# Mutating a nanobody against HypA

The surface covered by the binder consisted of one face of a helix, the neighbouring β-strands and a short C-terminal tail, with both hydrophobic and charged side chains. It belonged to the hydrogenase maturation factor HypA from Eubacteriales, and the binder was a 126-residue nanobody (VHH).

Target sequence: MHEMGIVLNMIETVEQIAAENHAEKIGSLVLQIGELSTAIPVYMKECFDMAKEQTILEDAELIIEIIPGNGVCQDCGKVYNIVKSNAKCPRCGSRIWECISGRELLIKEIGVYEA

Starting nanobody: DVQLVESGGGLVQAGGSLRVSCAASGRTSSINSMGWFRQAPGKEREFVAAIFAGSGSTYYADSVKGRFTISRDSAKNTVYLQMNSLKPEDTAVYYCAAITATRDPPKGGLALRLYWGQGTQVTVSS

A model of the two together, with the target as the first chain:
Amino acid sequence: MHEMGIVLNMIETVEQIAAENHAEKIGSLVLQIGELSTAIPVYMKECFDMAKEQTILEDAELIIEIIPGNGVCQDCGKVYNIVKSNAKCPRCGSRIWECISGRELLIKEIGVYEA
Amino acid sequence: DVQLVESGGGLVQAGGSLRVSCAASGRTSSINSMGWFRQAPGKEREFVAAIFAGSGSTYYADSVKGRFTISRDSAKNTVYLQMNSLKPEDTAVYYCAAITATRDPPKGGLALRLYWGQGTQVTVSS
Repeated sequence: MHEMGIVLNMIETVEQIAAENHAEKIGSLVLQIGELSTAIPVYMKECFDMAKEQTILEDAELIIEIIPGNGVCQDCGKVYNIVKSNAKCPRCGSRIWECISGRELLIKEIGVYEA
Repeated sequence: DVQLVESGGGLVQAGGSLRVSCAASGRTSSINSMGWFRQAPGKEREFVAAIFAGSGSTYYADSVKGRFTISRDSAKNTVYLQMNSLKPEDTAVYYCAAITATRDPPKGGLALRLYWGQGTQVTVSS
């Protein structure tokens, strides 16, 4: 599953960062997912809950922040949300756009509680 | 907040060398570590190297050990990644990352916050 591979890589990254900062237990992990990303938040959460067992993340809460998927119309220059508009410029009707946000898949924050 | 700007990416032949740099600005006094990640087309972003601001300790992914060297110029809040003996497999967008550590008083612990640059392309031709 696409999301399981992403989650396993993410946990490995968090464990590396935690070791470098002498953290023994993780209480929270904030992940930013763009709404134009191929990663599906509900699947990400399911995969995380399975993969975190027996890791320093086993008691961690995964918090997902959705980043709006915005693009710039290549015909008229209007910035608009791609998802809400069904990829059609509300000003000119063009379907040609360039992404300016919404493809993020990034670790934003790791909350470390008590050593 | 911390802002990160990468530079130095480009096209290089296999076996060649390239140095990328990352300048940090903003609230840089809280930076605990800086480092590099990379993302090849169709793959997840992976760790490459990190350096701690205090101790100067360095860490490397196994795939780059002996070929890549991370270093820091603390006077300029800049980190460098010297990449030697480059292989086509090293082709990726290289992202600078900085980690700040702050107290989170409501929870009595630390918040480790990650800041990311926009990336610089490194392409290694065979």

All structures and binding effects here were predicted by computer and are not experimental findings. Numbering runs sequentially along each chain, without an antibody scheme, and residues belong to the nanobody unless assigned to the target. Each trial mutated the current lead, the best design up to that point. Initially this was the starting nanobody, which could not be placed reliably on HypA.

## Trial 1: Leucine at 111, glutamate at 113

With leucine in place of Ala111 and glutamate in place of Arg113, the modelled complex appeared less stable than with the current lead. These mutations added bulk and reversed a charge in CDR3, the third binding loop. Neither design had a dependable binding geometry, so contacts could not explain the loss.

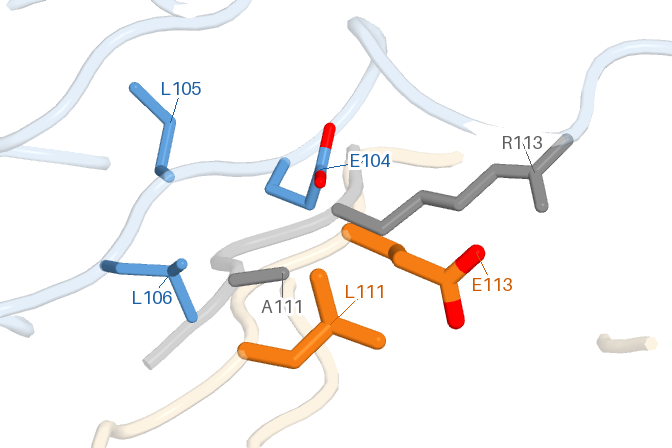
Leucine in place of Ala111 and glutamate in place of Arg113, with the old binder overlaid on the new pose: old side chains gray, new ones orange, and target Glu104, Leu105 and Leu106 blue. These views use one predicted model apiece and draw its polar contacts as dashes; the text follows the consensus of the predictions, so the two can differ.

## Trial 2: Asparagine at 112

When asparagine was introduced in place of Leu112, the predicted verdict for binding was impairment. A hydrophobic CDR3 side chain became a polar amide of similar size, but its partners on the target remained uncertain.

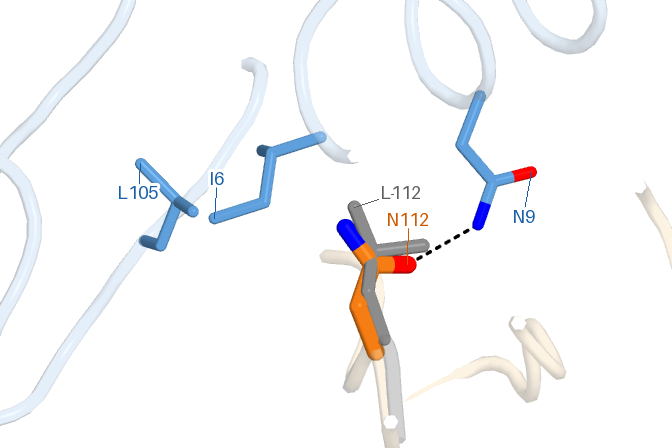
Asparagine in place of Leu112, with the binders overlaid, near target Ile6, Asn9 and Leu105.

## Trial 3: Alanine at 114

Given alanine in place of Leu114, the variant was expected to fall short of the current lead in binding. Trimming this CDR3 residue left less hydrophobic surface to bury, although no trustworthy pose linked that to the result.

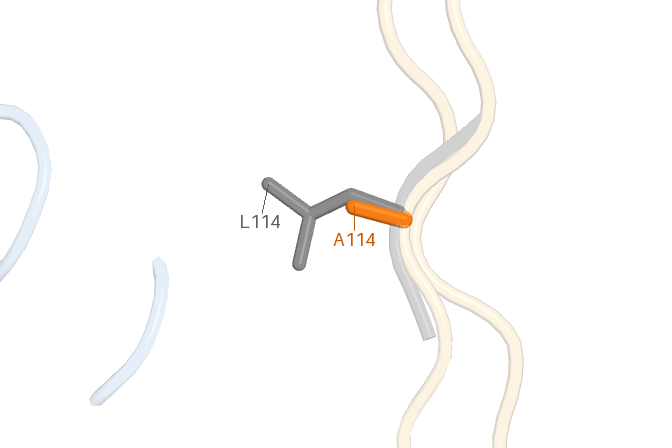
Alanine in place of Leu114, with the binders overlaid and no target residue near enough to draw.

## Trial 4: Leucines at 50 and 52, lysine at 114

I judged leucine in place of both Ala50 and Phe52, with lysine in place of Leu114, a predicted loser for binding. CDR2 was reshaped and CDR3 gained a charge, but the placement stayed unresolved and the effects could not be separated.

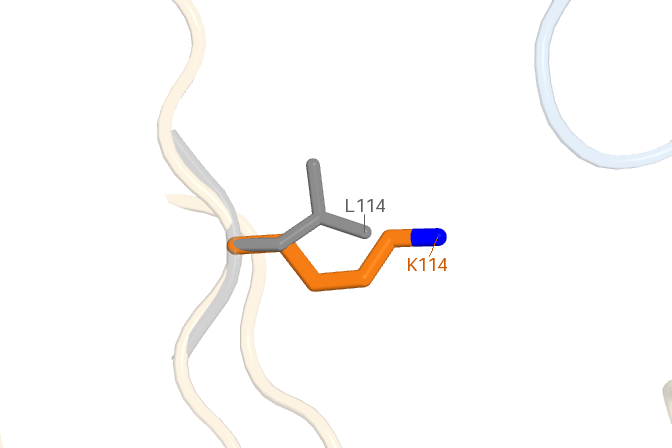
Lysine in place of Leu114, with the binders overlaid and no target residue within drawing range.

## Trial 5: Proline at 111

Carrying proline in place of Ala111, the modelled complex looked less stable than the current lead's. Proline restricts the backbone and removes its amide hydrogen, but without reliable contacts the cause remained unknown. The starting nanobody stayed the current lead.

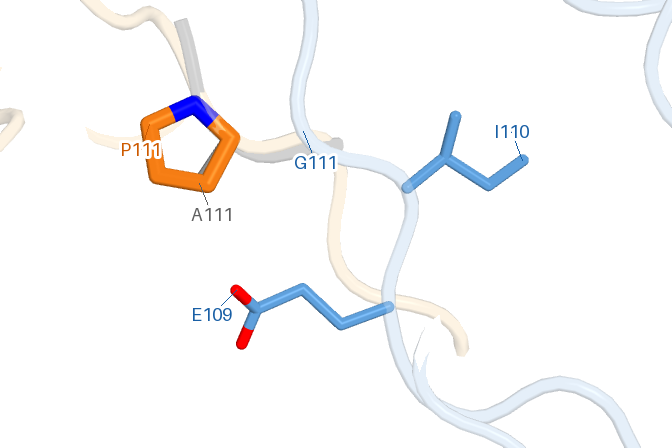
Proline in place of Ala111, near target Glu109, Ile110 and Gly111.

## Trial 6: Lysine at 110

With lysine introduced in place of Leu110, the computed verdict for binding was a large improvement. The nanobody now adopted a well-defined pose. In CDR3, Lys110 formed a backbone-to-backbone hydrogen bond with target Val112, lay against target Val112 and Glu114, and made a salt bridge to that glutamate.

Leucine could offer the same backbone bond, so the positive charge was the likelier advantage, perhaps aligning the loop beside the target's acidic tail. This variant became the current lead.

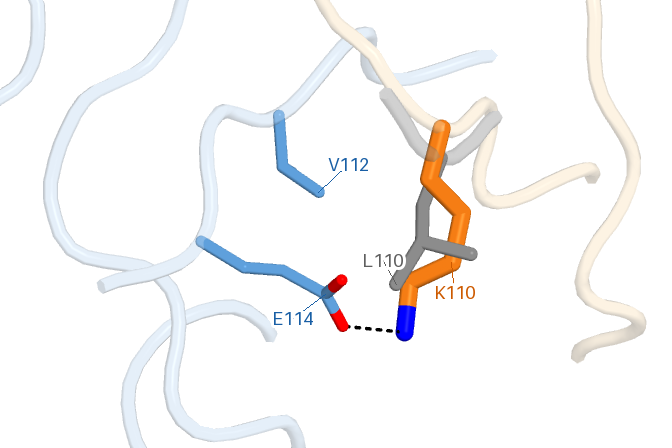
Lysine in place of Leu110, with target Val112 and Glu114.

## Trial 7: Serine at 106, leucine at 107

Given serine in place of Pro106 and leucine in place of Lys107, the variant was expected to bind less well than the current lead. In CDR3, Pro106 had rested against target Ser28 and Ile63, whereas serine found no lasting partner. Lys107 had touched target Gly27 and hydrogen-bonded with target Ser28 and Asp59, whereas leucine met only target Gly111.

Leu112 gained packing against target Ile110, but other contacts disappeared, including the backbone bond between Gly109 and target Val112. Lost hydrogen bonds and a looser loop may both have contributed.

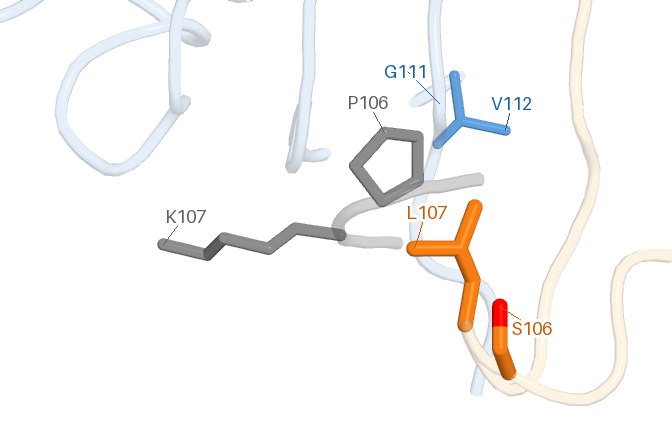
Serine in place of Pro106 and leucine in place of Lys107, with the binders overlaid, near target Gly111 and Val112.

## Trial 8: Serine at 50, isoleucine at 112

I counted serine in place of Ala50, with isoleucine in place of Leu112, as a loss for predicted binding. Position 50 in CDR2 only grazed target Glu20 in either form. Isoleucine kept leucine's contacts with target Asn21 and Val112 and its backbone bond to target Ile110, so local contacts explained little.

Elsewhere, Arg103 gained a salt bridge to target Glu114, while Asn32, Tyr59 and Pro105 lost contacts with target Asn21, Glu20 and Gly111, respectively. The nanobody may have shifted unfavorably.

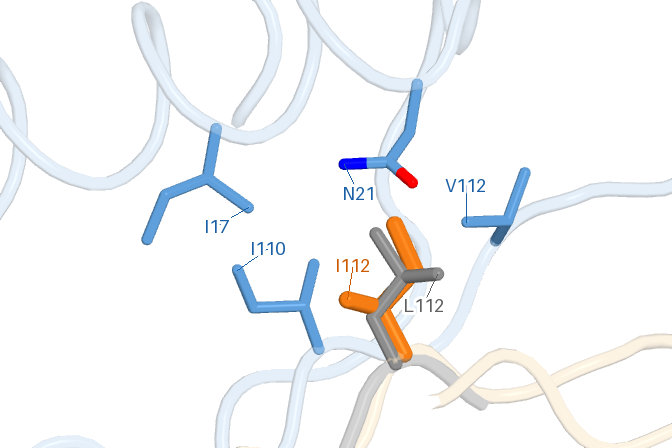
Isoleucine in place of Leu112, among target Ile17, Asn21, Ile110 and Val112.

## Trial 9: Arginine at 52, leucine at 109

Carrying arginine in place of Phe52 and leucine in place of Gly109, the modelled complex appeared more stable than the current lead's. Phenylalanine had simply leaned on target Glu20 in the helix, whereas arginine hydrogen-bonded to that residue's backbone and to target Asn21. Leucine traded glycine's backbone bond with target Val112 for packing across target Gly111, Val112 and Tyr113.

Residues 105 to 107 lost some packing, while Leu114 reached target Ile17. The polar bonds, the added hydrophobic cover or both could have explained the gain. Both mutations were carried forward.

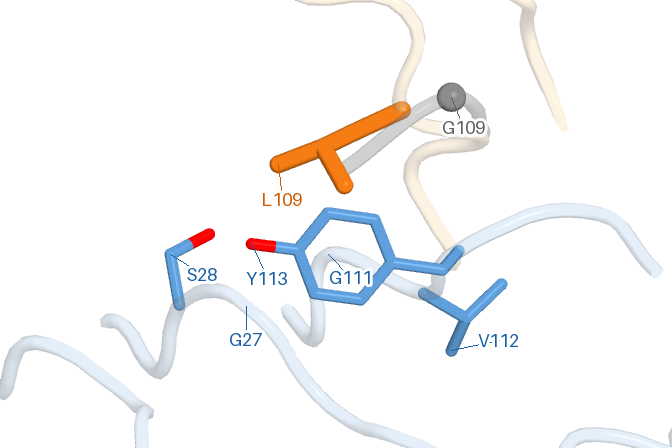
Leucine in place of Gly109, with target Gly27, Ser28, Gly111, Val112 and Tyr113.

## Trial 10: Tyrosine at 52, aspartate at 106

When tyrosine was put in place of Arg52 and aspartate in place of Pro106, binding was predicted to suffer. Tyrosine still hydrogen-bonded to target Glu20 and Asn21 and added packing against the glutamate. Position 106 had no persistent partner before or after. These contacts did not account for the decline, and the pair was dropped.

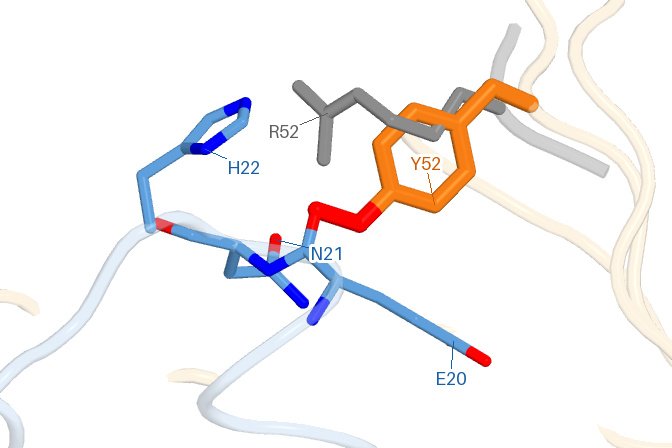
Tyrosine in place of Arg52, beside target Glu20, Asn21 and His22.

## Trial 11: Isoleucine at 103, aspartate at 106, leucine at 111

Given isoleucine in place of Arg103, aspartate in place of Pro106 and leucine in place of Ala111, the variant was expected to surpass the current lead in binding. Within CDR3, position 103 lost its salt bridge to target Glu114, position 106 still lacked a steady partner, and leucine lay against target Glu109 as alanine had.

Arg113 also lost a salt bridge to target Glu109 and sat near the like-charged target Lys108, while Leu114 left target Ile17. Leucine may have buried more surface at 111, but the contacts offered no clear explanation. All three mutations were kept.

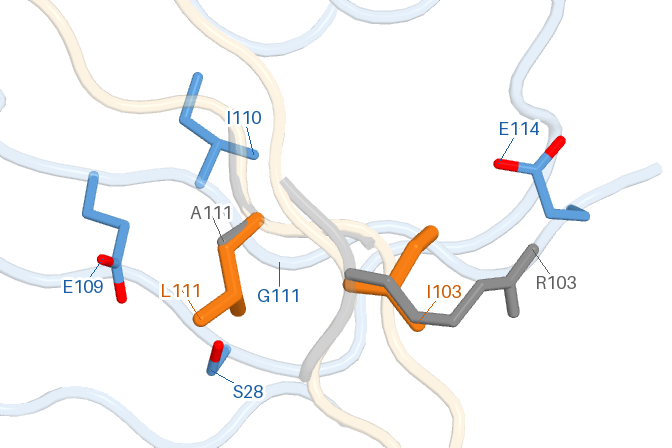
Leucine in place of Ala111 and isoleucine in place of Arg103, with target residues including Glu109 and Glu114.

## Trial 12: Lysines at 52 and 111, tryptophan at 109

I rated lysine in place of both Arg52 and Leu111, with tryptophan in place of Leu109, a loser for computed binding. Lys52 preserved the hydrogen bonds to target Glu20 and Asn21, and Lys111 still touched target Glu109 without forming a salt bridge.

Leu109 had spanned target Gly27, Gly111, Val112 and Tyr113, but tryptophan reached only the tyrosine, suggesting that its ring fitted poorly. Asn32 also lost its bond to target Asn21, and Leu112 its packing against target Ile110. No single mutation could be blamed.

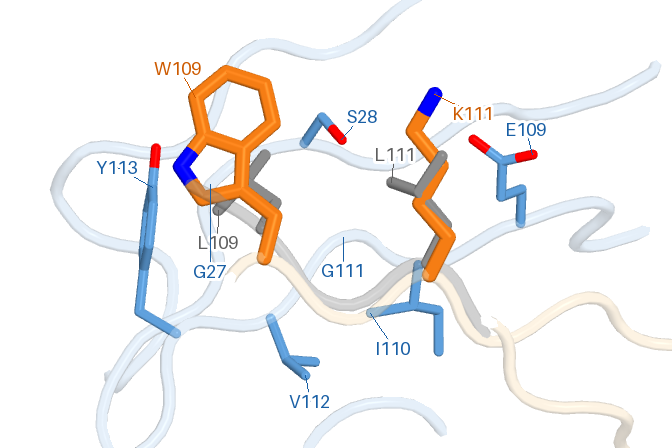
Tryptophan in place of Leu109 and lysine in place of Leu111, with target Gly27, Ser28 and Glu109 through Tyr113.

## Trial 13: Methionine at 32, tyrosine at 52

With methionine in place of Asn32 and tyrosine in place of Arg52, the predicted complex appeared more stable than with the current lead. In CDR1, Asn32 had hydrogen-bonded to target Asn21, which methionine only brushed. Tyrosine, like arginine, bonded to target Glu20 and Asn21, and it also pressed against the glutamate. Leu112 lost touch with target Asn21 and Val112.

The same tyrosine had been part of a losing pair in trial 10, so either its value depended on context or the accompanying mutations decided the outcomes. Both mutations entered the current lead.

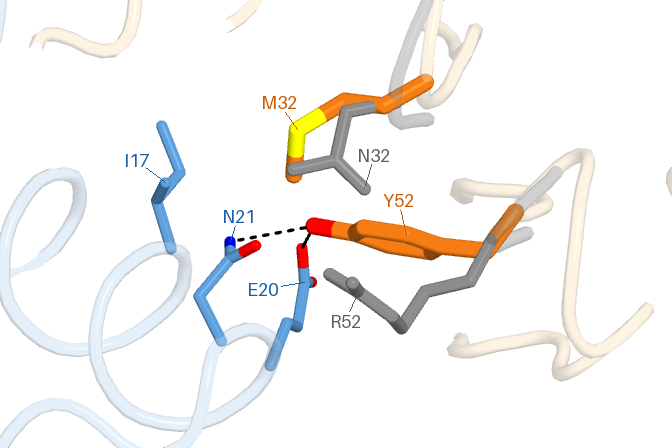
Tyrosine in place of Arg52 and methionine in place of Asn32, with target Ile17, Glu20 and Asn21.

## Trial 14: Tyrosine at 112

When tyrosine was introduced in place of Leu112, the verdict was weaker predicted binding. The backbone bond to target Ile110 survived, but packing moved from that residue to target Asn21 and Val112. Arg113 regained its salt bridge to target Glu109, while Lys110 lost packing against target Val112. The larger ring may have disturbed how CDR3 sat between helix and strand.

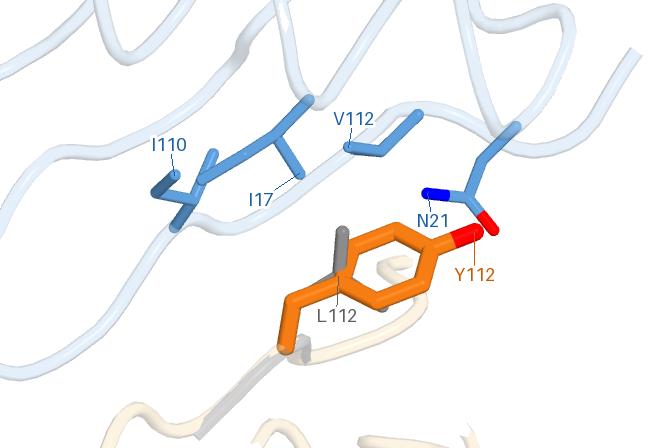
Tyrosine in place of Leu112, among target Ile17, Asn21, Ile110 and Val112.

## Trial 15: Histidine at 99, tryptophan at 112

Given histidine in place of Ile99 and tryptophan in place of Leu112, the variant was expected to fall far short of the current lead in binding. Ile99 had contacted target Ile17, and Leu112 had held target Ile110 through packing and a backbone bond. Afterwards, the nanobody could no longer be positioned reliably. Added polarity at 99, added bulk at 112 or both may have disrupted this hydrophobic patch.

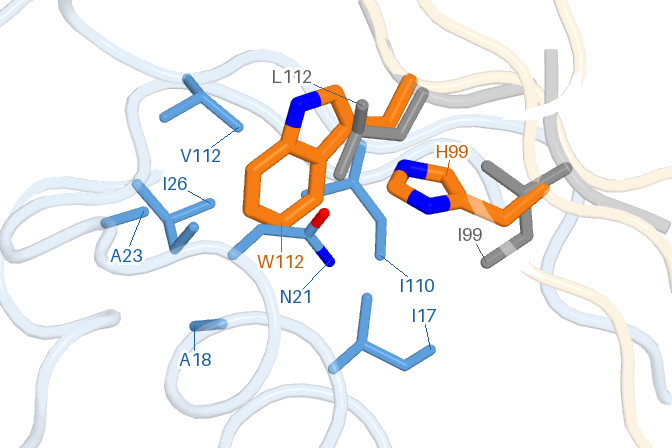
Histidine in place of Ile99 and tryptophan in place of Leu112, with target residues including Ile17, Asn21, Ile110 and Val112.

## Trial 16: Phenylalanine at 52, alanine at 111

I called phenylalanine in place of Tyr52, with alanine in place of Leu111, a heavy loser for predicted binding. Phenylalanine stayed against target Glu20 but, lacking the hydroxyl, lost the hydrogen bonds to target Glu20 and Asn21. Alanine still met target Glu109 with a smaller side chain.

Leu109 lost contact with target Val112, while Leu112 regained target Asn21 and Val112. The missing hydrogen bonds were a plausible cause, though neither reversion was tested alone. Both were discarded.

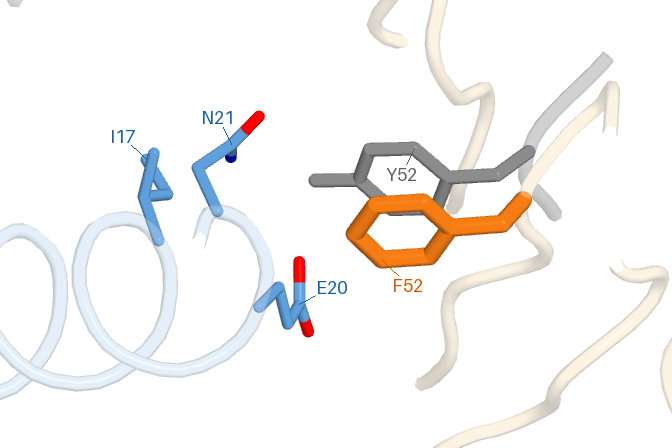
Phenylalanine in place of Tyr52, beside target Ile17, Glu20 and Asn21.

## The resulting design

The best design came from trial 13 and was predicted to bind far better than the start. It carried the new residues Met32, Tyr52, Ile103, Asp106, Leu109, Lys110 and Leu111.

Final sequence: DVQLVESGGGLVQAGGSLRVSCAASGRTSSIMSMGWFRQAPGKEREFVAAIYAGSGSTYYADSVKGRFTISRDSAKNTVYLQMNSLKPEDTAVYYCAAITATIDPDKGLKLLRLYWGQGTQVTVSS

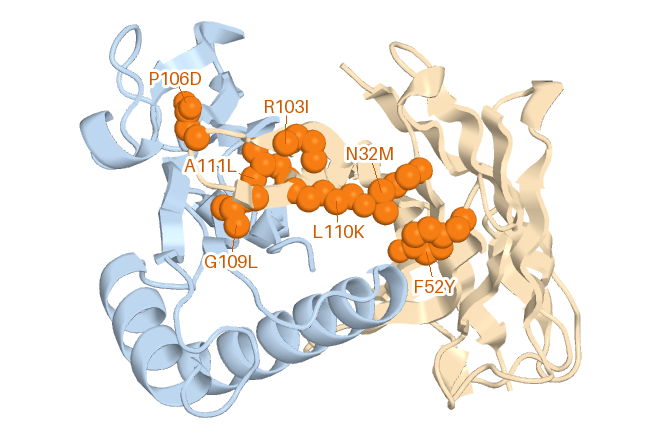
The final complex, with the target pale blue, the nanobody pale orange and side chains that differ from the start as orange spheres.

## What HypA wants from a binder

The predictions favored a CDR3 running alongside the target's last strand, with Lys110, Leu112 and Leu114 making backbone bonds to target Val112, Ile110 and Lys108, respectively. Lysine at 110, beside target Glu114, was the only gain traced to a single mutation. Leucine was preferred at 112 and 114, and also at 109 and 111, where the evidence came from combined mutations.

On the target helix, the predictions favored a hydrogen-bonding side chain at 52, facing target Glu20 and Asn21, and hydrophobic Ile99 against target Ile17. Tyr59 and framework residues Phe37, Glu44, Arg45 and Phe47 also met the helix, while Trp116 met the strand, though none was varied.

The predictions argued against replacing Leu112 with polar, β-branched or aromatic residues, shortening Leu114 or putting proline at 111. With less certainty, they also disfavored tryptophan at 109, histidine at 99 and giving up the hydrogen bonds at 52.